# A minibinder against the helical face of PhoU

The surface covered here was a mostly helical face of PhoU, a phosphate-specific transport system accessory protein from Bacillota. It combined exposed hydrophobic side chains with charged and polar ones, and its partner was a 64-residue helical minibinder.

Target sequence, possibly a single domain of the protein: MVIQTKFLKQLQQLELKMTEMGQSCLKGLSLCKHSLYDGDKVLTQEVDELHEEVSTLSRDCDQNCMRILLLQAPVAKDLRRITVATNTVRDLTRIMDQEKEVASLIREMDHSANSEIHDSIAELFMVAKGMISNALNAYMSRDEQVAQDVIKMDDKADAAYLATKNFYTDKLAAKVDDPGNLVNLLLVGKYLERICDHAGNIARWVLYQKSGILESED

Starting binder: HDPFVIEFQIRRLEKMAPANPPAAEEILRRIRAGELTIPEIVRELQEFFRRNADRSPELRALLQ

Folding the sequences together gives this model.
Amino acid sequence: MVIQTKFLKQLQQLELKMTEMGQSCLKGLSLCKHSLYDGDKVLTQEVDELHEEVSTLSRDCDQNCMRILLLQAPVAKDLRRITVATNTVRDLTRIMDQEKEVASLIREMDHSANSEIHDSIAELFMVAKGMISNALNAYMSRDEQVAQDVIKMDDKADAAYLATKNFYTDKLAAKVDDPGNLVNLLLVGKYLERICDHAGNIARWVLYQKSGILESED
Amino acid sequence: HDPFVIEFQIRRLEKMAPANPPAAEEILRRIRAGELTIPEIVRELQEFFRRNADRSPELRALLQ
Repeated sequence: MVIQTKFLKQLQQLELKMTEMGQSCLKGLSLCKHSLYDGDKVLTQEVDELHEEVSTLSRDCDQNCMRILLLQAPVAKDLRRITVATNTVRDLTRIMDQEKEVASLIREMDHSANSEIHDSIAELFMVAKGMISNALNAYMSRDEQVAQDVIKMDDKADAAYLATKNFYTDKLAAKVDDPGNLVNLLLVGKYLERICDHAGNIARWVLYQKSGILESED
Repeated sequence: HDPFVIEFQIRRLEKMAPANPPAAEEILRRIRAGELTIPEIVRELQEFFRRNADRSPELRALLQ
């Protein structure tokens, strides 16, 4: 009979909480999108609630990682596995932080902002959703090919953000009467690009766990 | 040798540091100076925890 160690049980519990965090990030992104396009600002309150849930899960994950490392003394590949898990938790938390910032920006906009949303914003939402979903899948399944595909999607996110930046820069330079919505839409685009960056980082952690080498794309 | 494991250990140390800031700063200085291997860093952090857990409610909770 094989006796399962406390280490393996705690690692399994950690991965369950990371799945919950990832699902909350996907739900929060969807709520941000619908709040922006449908003008239903009540949905931003649910984003704030998801942020609190993710923050609680993050703290619990951090404490469990600390307990494992200080009490069970994992070495070699187990130490790298915990290192990857902790950094993935941080990236998921950062995604939810950015979604809360997007929700805050949406609450500042009036309904007239809908006519000012450039198509690149919709593209950023779509890419961010795909990157988060696939990064979580790559992490949970240890799938290097899916991780590589996520990293390639970052090029689409960068291109969409460049389009966002150029469009709103040109609109603001053209002397507008009420620039507040345009500035907030530009900032929404930036936060969506940062969400994509964090999802890409999760995919890079999957590759690092396998190889012991993390490649920077800066 | 693995900079990401080292960075992770630094973050662990920073979370524990309030329990004994002078001792934590000395360990951090040795890590940054390259004086410690990864196994030595892990041991230093475990020893720091063992010696200082009673000084912090957060660290005491980890003994559960």

All structures were computed, and every effect reported here rested on a prediction of the interface, not a measurement. Each mutant was made from the best binder so far, called the reference, and compared with it.

## Binder helix 4 and target Met66 and Arg67

With Q9L/L62I installed, the binder was predicted to be far superior to the start, and it became the reference. The starting design had no reliable placement on the target. Now binder Leu9, in helix 1, rested on target Leu69, while binder Ile62, in helix 4, met target Met66, Arg67 and Leu70. Replacing a polar glutamine with leucine plausibly suited this hydrophobic patch, though neither mutation was tried alone on the start.

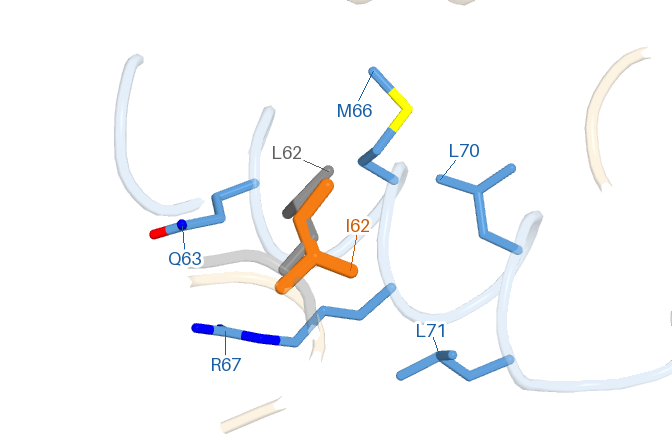
L62I near target Gln63, Met66, Arg67, Leu70 and Leu71, with the old side chain gray, the new one orange and target residues blue. Only one of the repeated predictions is pictured each time, with dashes for its possible hydrogen bonds; only those that persist from model to model count as bonds in the text.

The reversal I62L probably gave an equally good binder, and the reference stayed. Binder Leu62 kept target Met66 and Arg67, exchanged Leu70 for Gln63, and made a backbone hydrogen bond to Arg67. Since either isomer served, Leu9 was the likely source of the earlier gain.

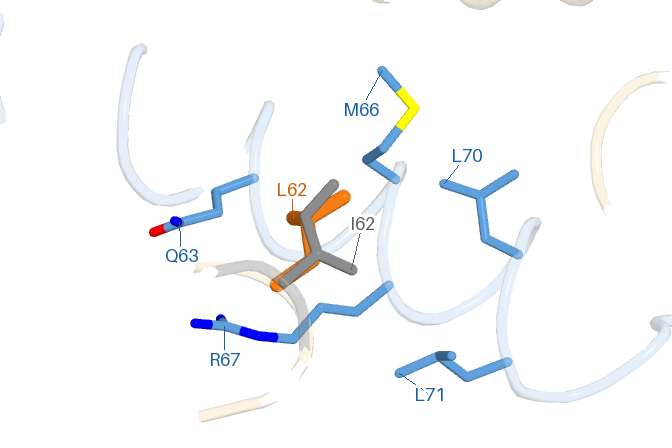
I62L beside target Gln63, Met66, Arg67, Leu70 and Leu71.

## The binder's N-terminus and target Tyr208 and Leu79

D2H was expected to bind more weakly than the reference and was dropped. Binder Asp2, in the N-terminal loop, had lain against target Tyr208 and hydrogen-bonded to it, whereas histidine found no lasting partner. A short carboxylate, being a good hydrogen-bond acceptor, may have tethered this end of the binder.

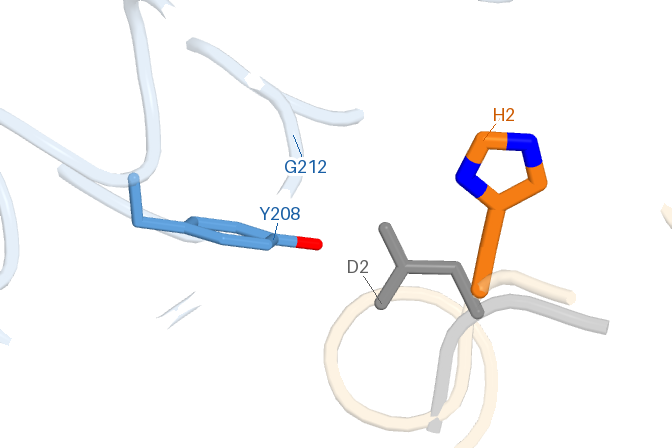
D2H with target Tyr208 and Gly212.

According to the prediction, V5E made the binder worse at holding the target, so valine stayed. Binder Glu5, in helix 1, still touched target Leu79 and added a hydrogen bond to the backbone of target Arg80. Around it, binder Phe8 and Leu9 gained target Leu79, binder Val42 lost it, and binder Gln46 reached target Ala73. The cost of placing a charge against a leucine may have outweighed these additions.

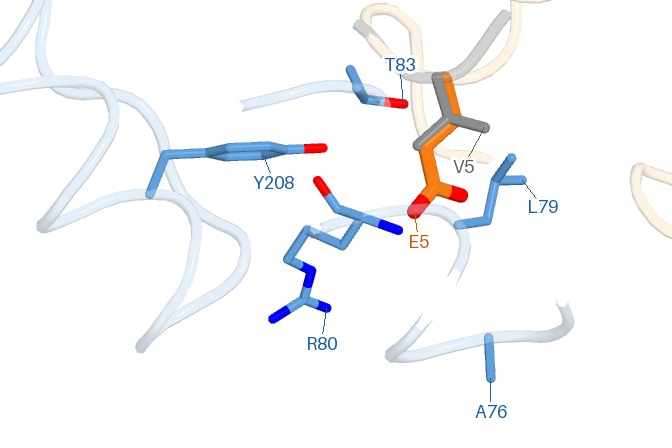
V5E among target Ala76, Leu79, Arg80, Thr83 and Tyr208.

## Binder helices 1, 3 and 4 around target Leu69 and Leu70

Q46E/E58Q came out far behind the reference in the prediction and was discarded. The binder no longer had a dependable pose. Its Gln46, in helix 3, had packed against target Leu70 and hydrogen-bonded to the backbone of target Leu69 and Gln72, while its Glu58 had only grazed target Gln63. Glutamate cannot donate hydrogen bonds as an amide does, which made Q46E the likelier cause, though it was not isolated.

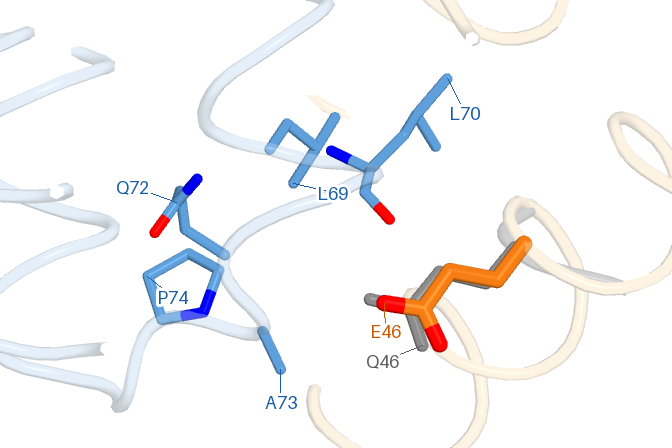
Q46E with target Leu69, Leu70, Gln72, Ala73 and Pro74.

With R12F/I62L, the modelled binder was inferior and was not kept. Binder Phe12, in helix 1, added target Leu70 to the Met66 and Leu69 that arginine had touched. Binder Leu62 lay on target Gln63 and Met66 with a backbone hydrogen bond to Arg67, but binder Ala61 lost its own bond to that arginine. As I62L alone had been neutral, suspicion fell on the rigid aromatic ring, which may have disturbed the fit.

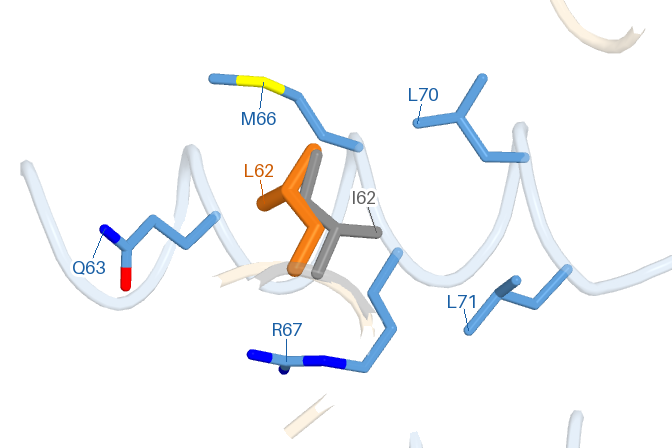
I62L, made alongside R12F, near target Gln63, Met66, Arg67, Leu70 and Leu71.

## Binder helix 1 and the charges at target Arg90 and Asp62

R11Q/I62V was probably as good a binder as the reference, which was retained. Binder Arg11 had pressed against the like charge of target Arg90, and glutamine only brushed it. Binder Val62 kept target Met66 and Arg67, traded Leu70 for Leu71 and made a backbone hydrogen bond to Arg67. Binder Arg12 also formed a salt bridge with target Asp62, yet none of this brought a net gain.

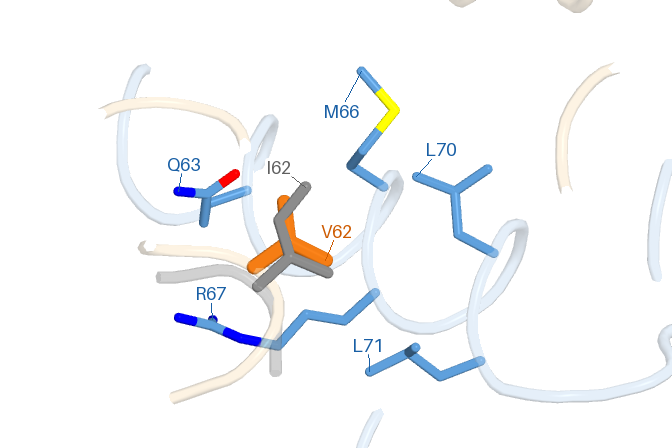
I62V with target Gln63, Met66, Arg67, Leu70 and Leu71.

E7I/R11H was expected to bind far more weakly and was set aside. Binder position 7 had no persistent target contact with either side chain. Binder His11 lost touch with target Arg90, and binder Val42 came off target Leu69. These few changes did not readily explain so large a drop.

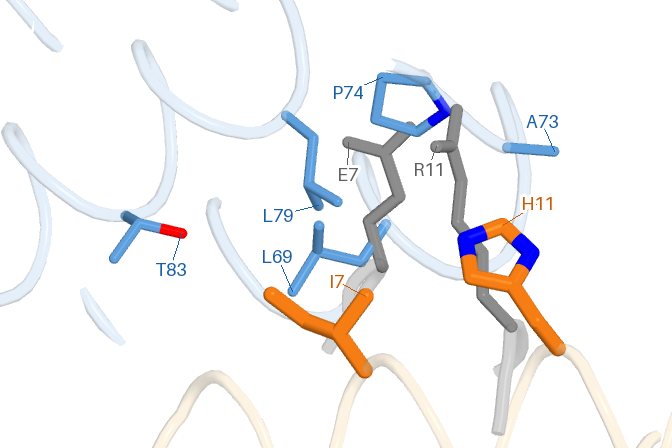
R11H and E7I, with the old binder laid onto the new pose, near target Leu69, Ala73, Pro74, Leu79 and Thr83.

## The hydrophobic patch and its polar rim

By the prediction, D2L/K15Y/F49L made the binder much worse at holding the target, and it went no further. Binder Leu2 lost target Tyr208. Binder Tyr15 stayed on target Met66 but could not replace the lysine's salt bridge to target Asp62, while binder Leu49 still met target Leu70. Binder Val42 moved from target Leu69 and Leu79 to Ala73, and binder Gln46 gained a hydrogen bond to the target Leu70 backbone. The lost polar anchors were plausible causes, but could not be separated from the rest.

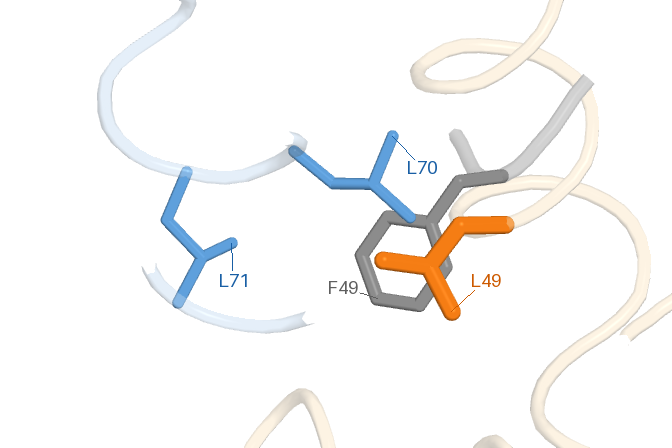
F49L beside target Leu70 and Leu71.

L9A/R11D/L45I fell behind the reference in the prediction and was rejected. Binder Ala9 no longer reached target Leu69, binder Asp11 scarcely met target Arg90, and binder position 45 remained at the fringe of target Leu69 and Leu70. A new hydrogen bond from binder Arg12 to the target Asp62 backbone did not compensate. The result fitted a need for hydrophobic bulk at position 9, without proving it.

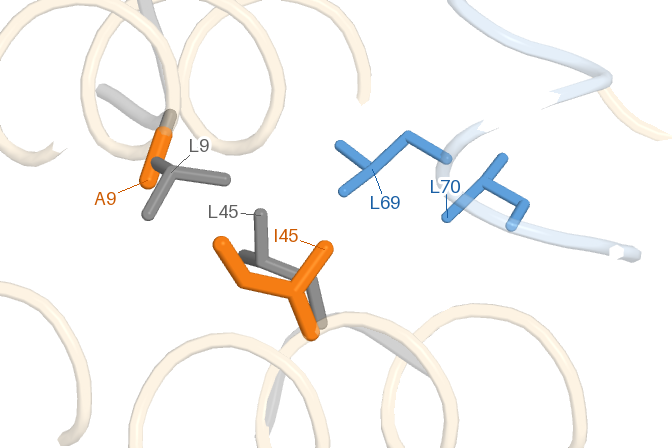
L45I and L9A with target Leu69 and Leu70.

With K15R/I38K/Q46W, the binder was computed to be far inferior, and the reference stood. Binder Arg15 kept the salt bridge to target Asp62 but left Met66, and binder Lys38 lost a faint contact with target Leu79. Binder Trp46 only skimmed target Leu70 and made none of the glutamine's backbone hydrogen bonds. Although binder Arg12 gained a salt bridge to target Asp62 and binder Val42 touched target Ala73, replacing Gln46 had again coincided with a large loss.

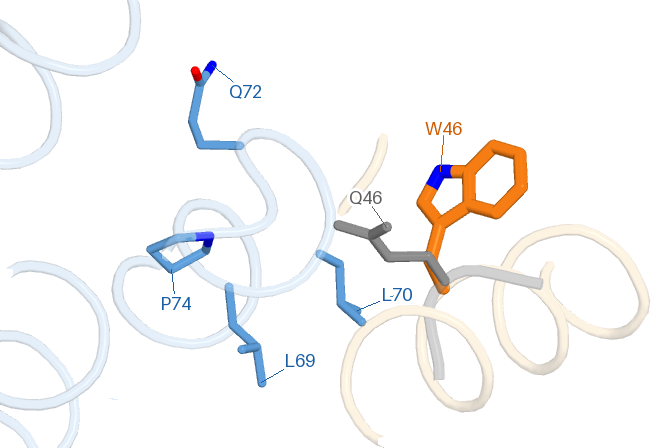
Q46W near target Leu69, Leu70, Gln72 and Pro74.

## Binder positions 12 and 62 on either side of target Met66

R12Q was probably the stronger binder, and it became the reference. Binder Gln12 lay on target Met66 and Leu69 just as arginine had, so the contacts did not explain the gain. A smaller, flexible, uncharged side chain may have fitted there more easily than either arginine or phenylalanine.

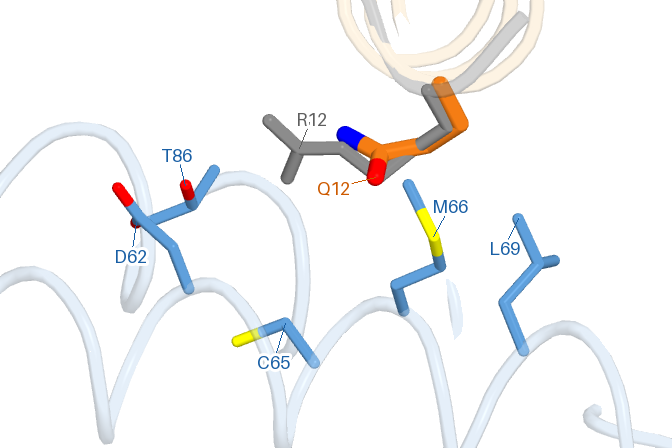
R12Q among target Asp62, Cys65, Met66, Leu69 and Thr86.

H1S/A53V/I62L was expected to bind more tightly still, and all three mutations were carried forward. Binder loop positions 1 and 53 had no stable target contact before or after. Binder Leu62 added target Gln63 while retaining Met66, Arg67 and the backbone hydrogen bond, and binder Lys15 regained its salt bridge to target Asp62. I62L had been neutral on an earlier reference, so the loop changes may have helped indirectly, but the credit could not be assigned.

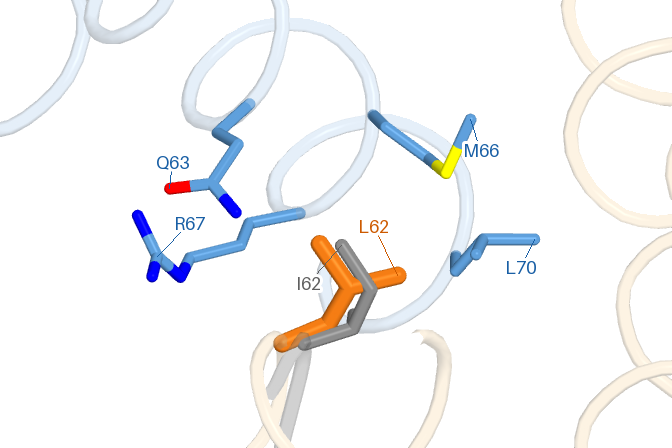
I62L, made alongside H1S and A53V, with target Gln63, Met66, Arg67 and Leu70.

L9F/A61Y/L62A was predicted to worsen the binder's hold and was not adopted. Binder Phe9 reached target Leu79 as well as Leu69, while binder Val42 lost that Leu79 contact. Binder Tyr61 lay against target Gln63 in place of the alanine's backbone hydrogen bond to target Arg67. Binder Ala62 kept its own bond but lost all its packing, which the added aromatic rings may have been unable to offset.

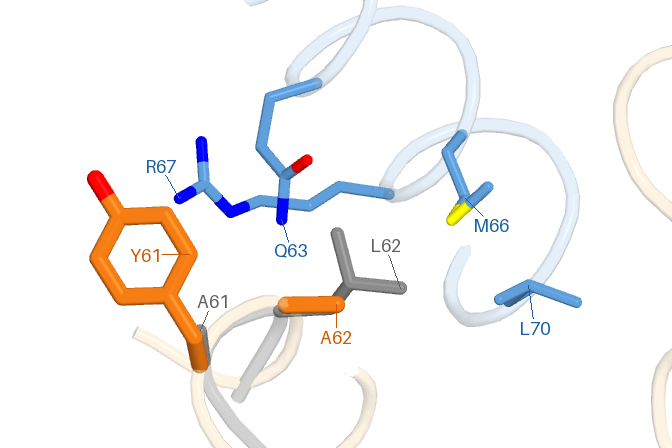
L62A and A61Y near target Gln63, Met66, Arg67 and Leu70.

## The edges of the binder's footprint

R11E came out level with the reference in the prediction, so arginine remained. Binder Glu11 turned the like-charge contact with target Arg90 into a salt bridge. Exposed ion pairs often gain little over contact with water, which may explain why this complementarity made no clear difference.

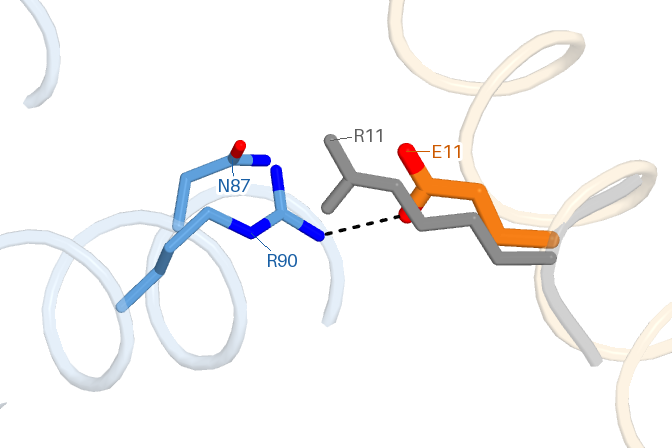
R11E with target Asn87 and Arg90.

With D2M/M16V, the binder was modelled as far inferior and was abandoned. Binder Met2 lost target Tyr208, as histidine and leucine had. In helix 1, binder Met16 had spanned target Met66 and Leu70, but the shorter valine reached only Met66. Both losses may have contributed, as may valine's poorer fit to a helix.

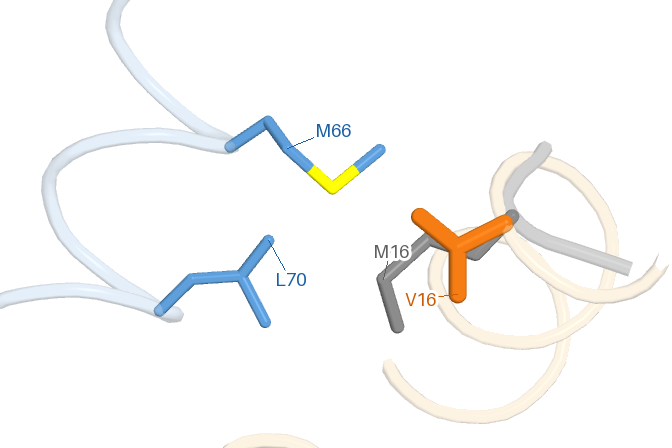
M16V beside target Met66 and Leu70.

R11K/L62E was probably the weaker binder and was passed over. Binder Lys11 still placed a positive charge near target Arg90 but no longer packed on it. Binder Glu62 kept target Met66 and the backbone hydrogen bond to Arg67, while losing its packing on Gln63 and Arg67. Binder Lys15 lost its salt bridge to target Asp62, and binder Ala61 its bond to target Arg67. Since position 11 had tolerated even charge reversal, the glutamate was the likelier cause.

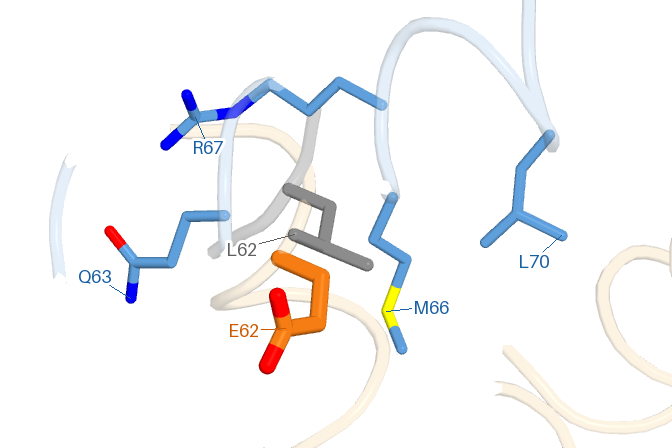
L62E with target Gln63, Met66, Arg67 and Leu70.

V5I was expected to bind just as tightly as the reference, which was left unchanged. Binder Ile5 kept target Leu79 and extended to Arg80. Valine apparently already supplied enough hydrophobic surface there.

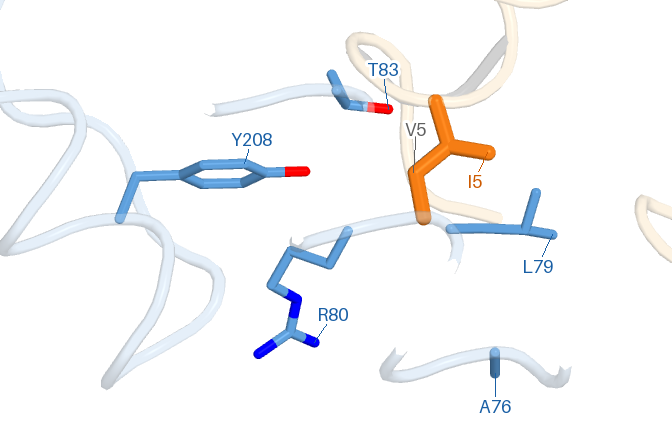
V5I among target Ala76, Leu79, Arg80, Thr83 and Tyr208.

## The whole interface

The best design was the reference established by H1S/A53V/I62L. It differed from the start by H1S/Q9L/R12Q/A53V, with position 62 back at leucine, and was predicted to bind far better, in a confidently modelled pose.

Final binder: SDPFVIEFLIRQLEKMAPANPPAAEEILRRIRAGELTIPEIVRELQEFFRRNVDRSPELRALLQ

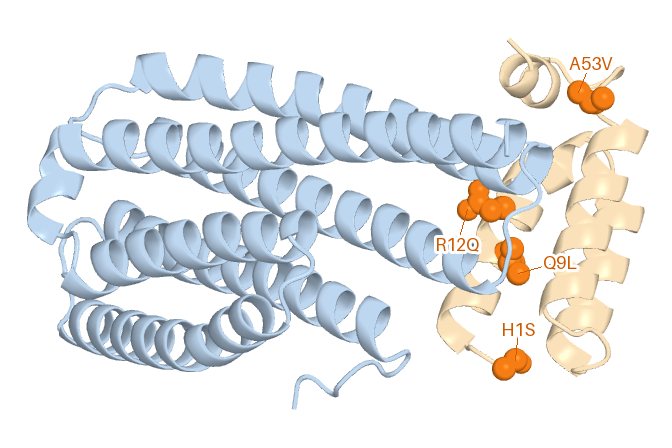
The final complex, with the target pale blue, the binder pale orange and side chains that differ from the start as orange spheres.

The predictions favored hydrophobic cover over target Met66, Leu69, Leu70 and Leu79, supplied by binder Val5, Leu9, Met16, Val42 and Phe49. Leucine at position 9 had the best support as the change that established the pose. Position 5 accepted valine or isoleucine but fared worse with glutamate. Binder position 62 suited leucine, isoleucine or valine, whereas mutants carrying alanine or glutamate there fell behind. Two aromatic residues were never varied: binder Phe8 lay on target Leu69, Ile82, Thr83 and Thr86, and binder Phe4 on target Trp205, Tyr208 and Leu214.

Around that core, the predictions favored binder Asp2 against target Tyr208 and an uncharged Gln12 over target Met66 and Leu69. They also supported keeping binder Gln46 on the backbone of target Leu69, binder Lys15 paired with target Asp62, and the backbone hydrogen bonds from binder positions 61 and 62 to target Arg67, although this evidence came from combined mutations. They argued against replacing those polar anchors, shortening the aliphatic side chains on the central patch, or adding aromatic bulk simply to gain contact. A salt bridge to target Arg90 offered no predicted advantage.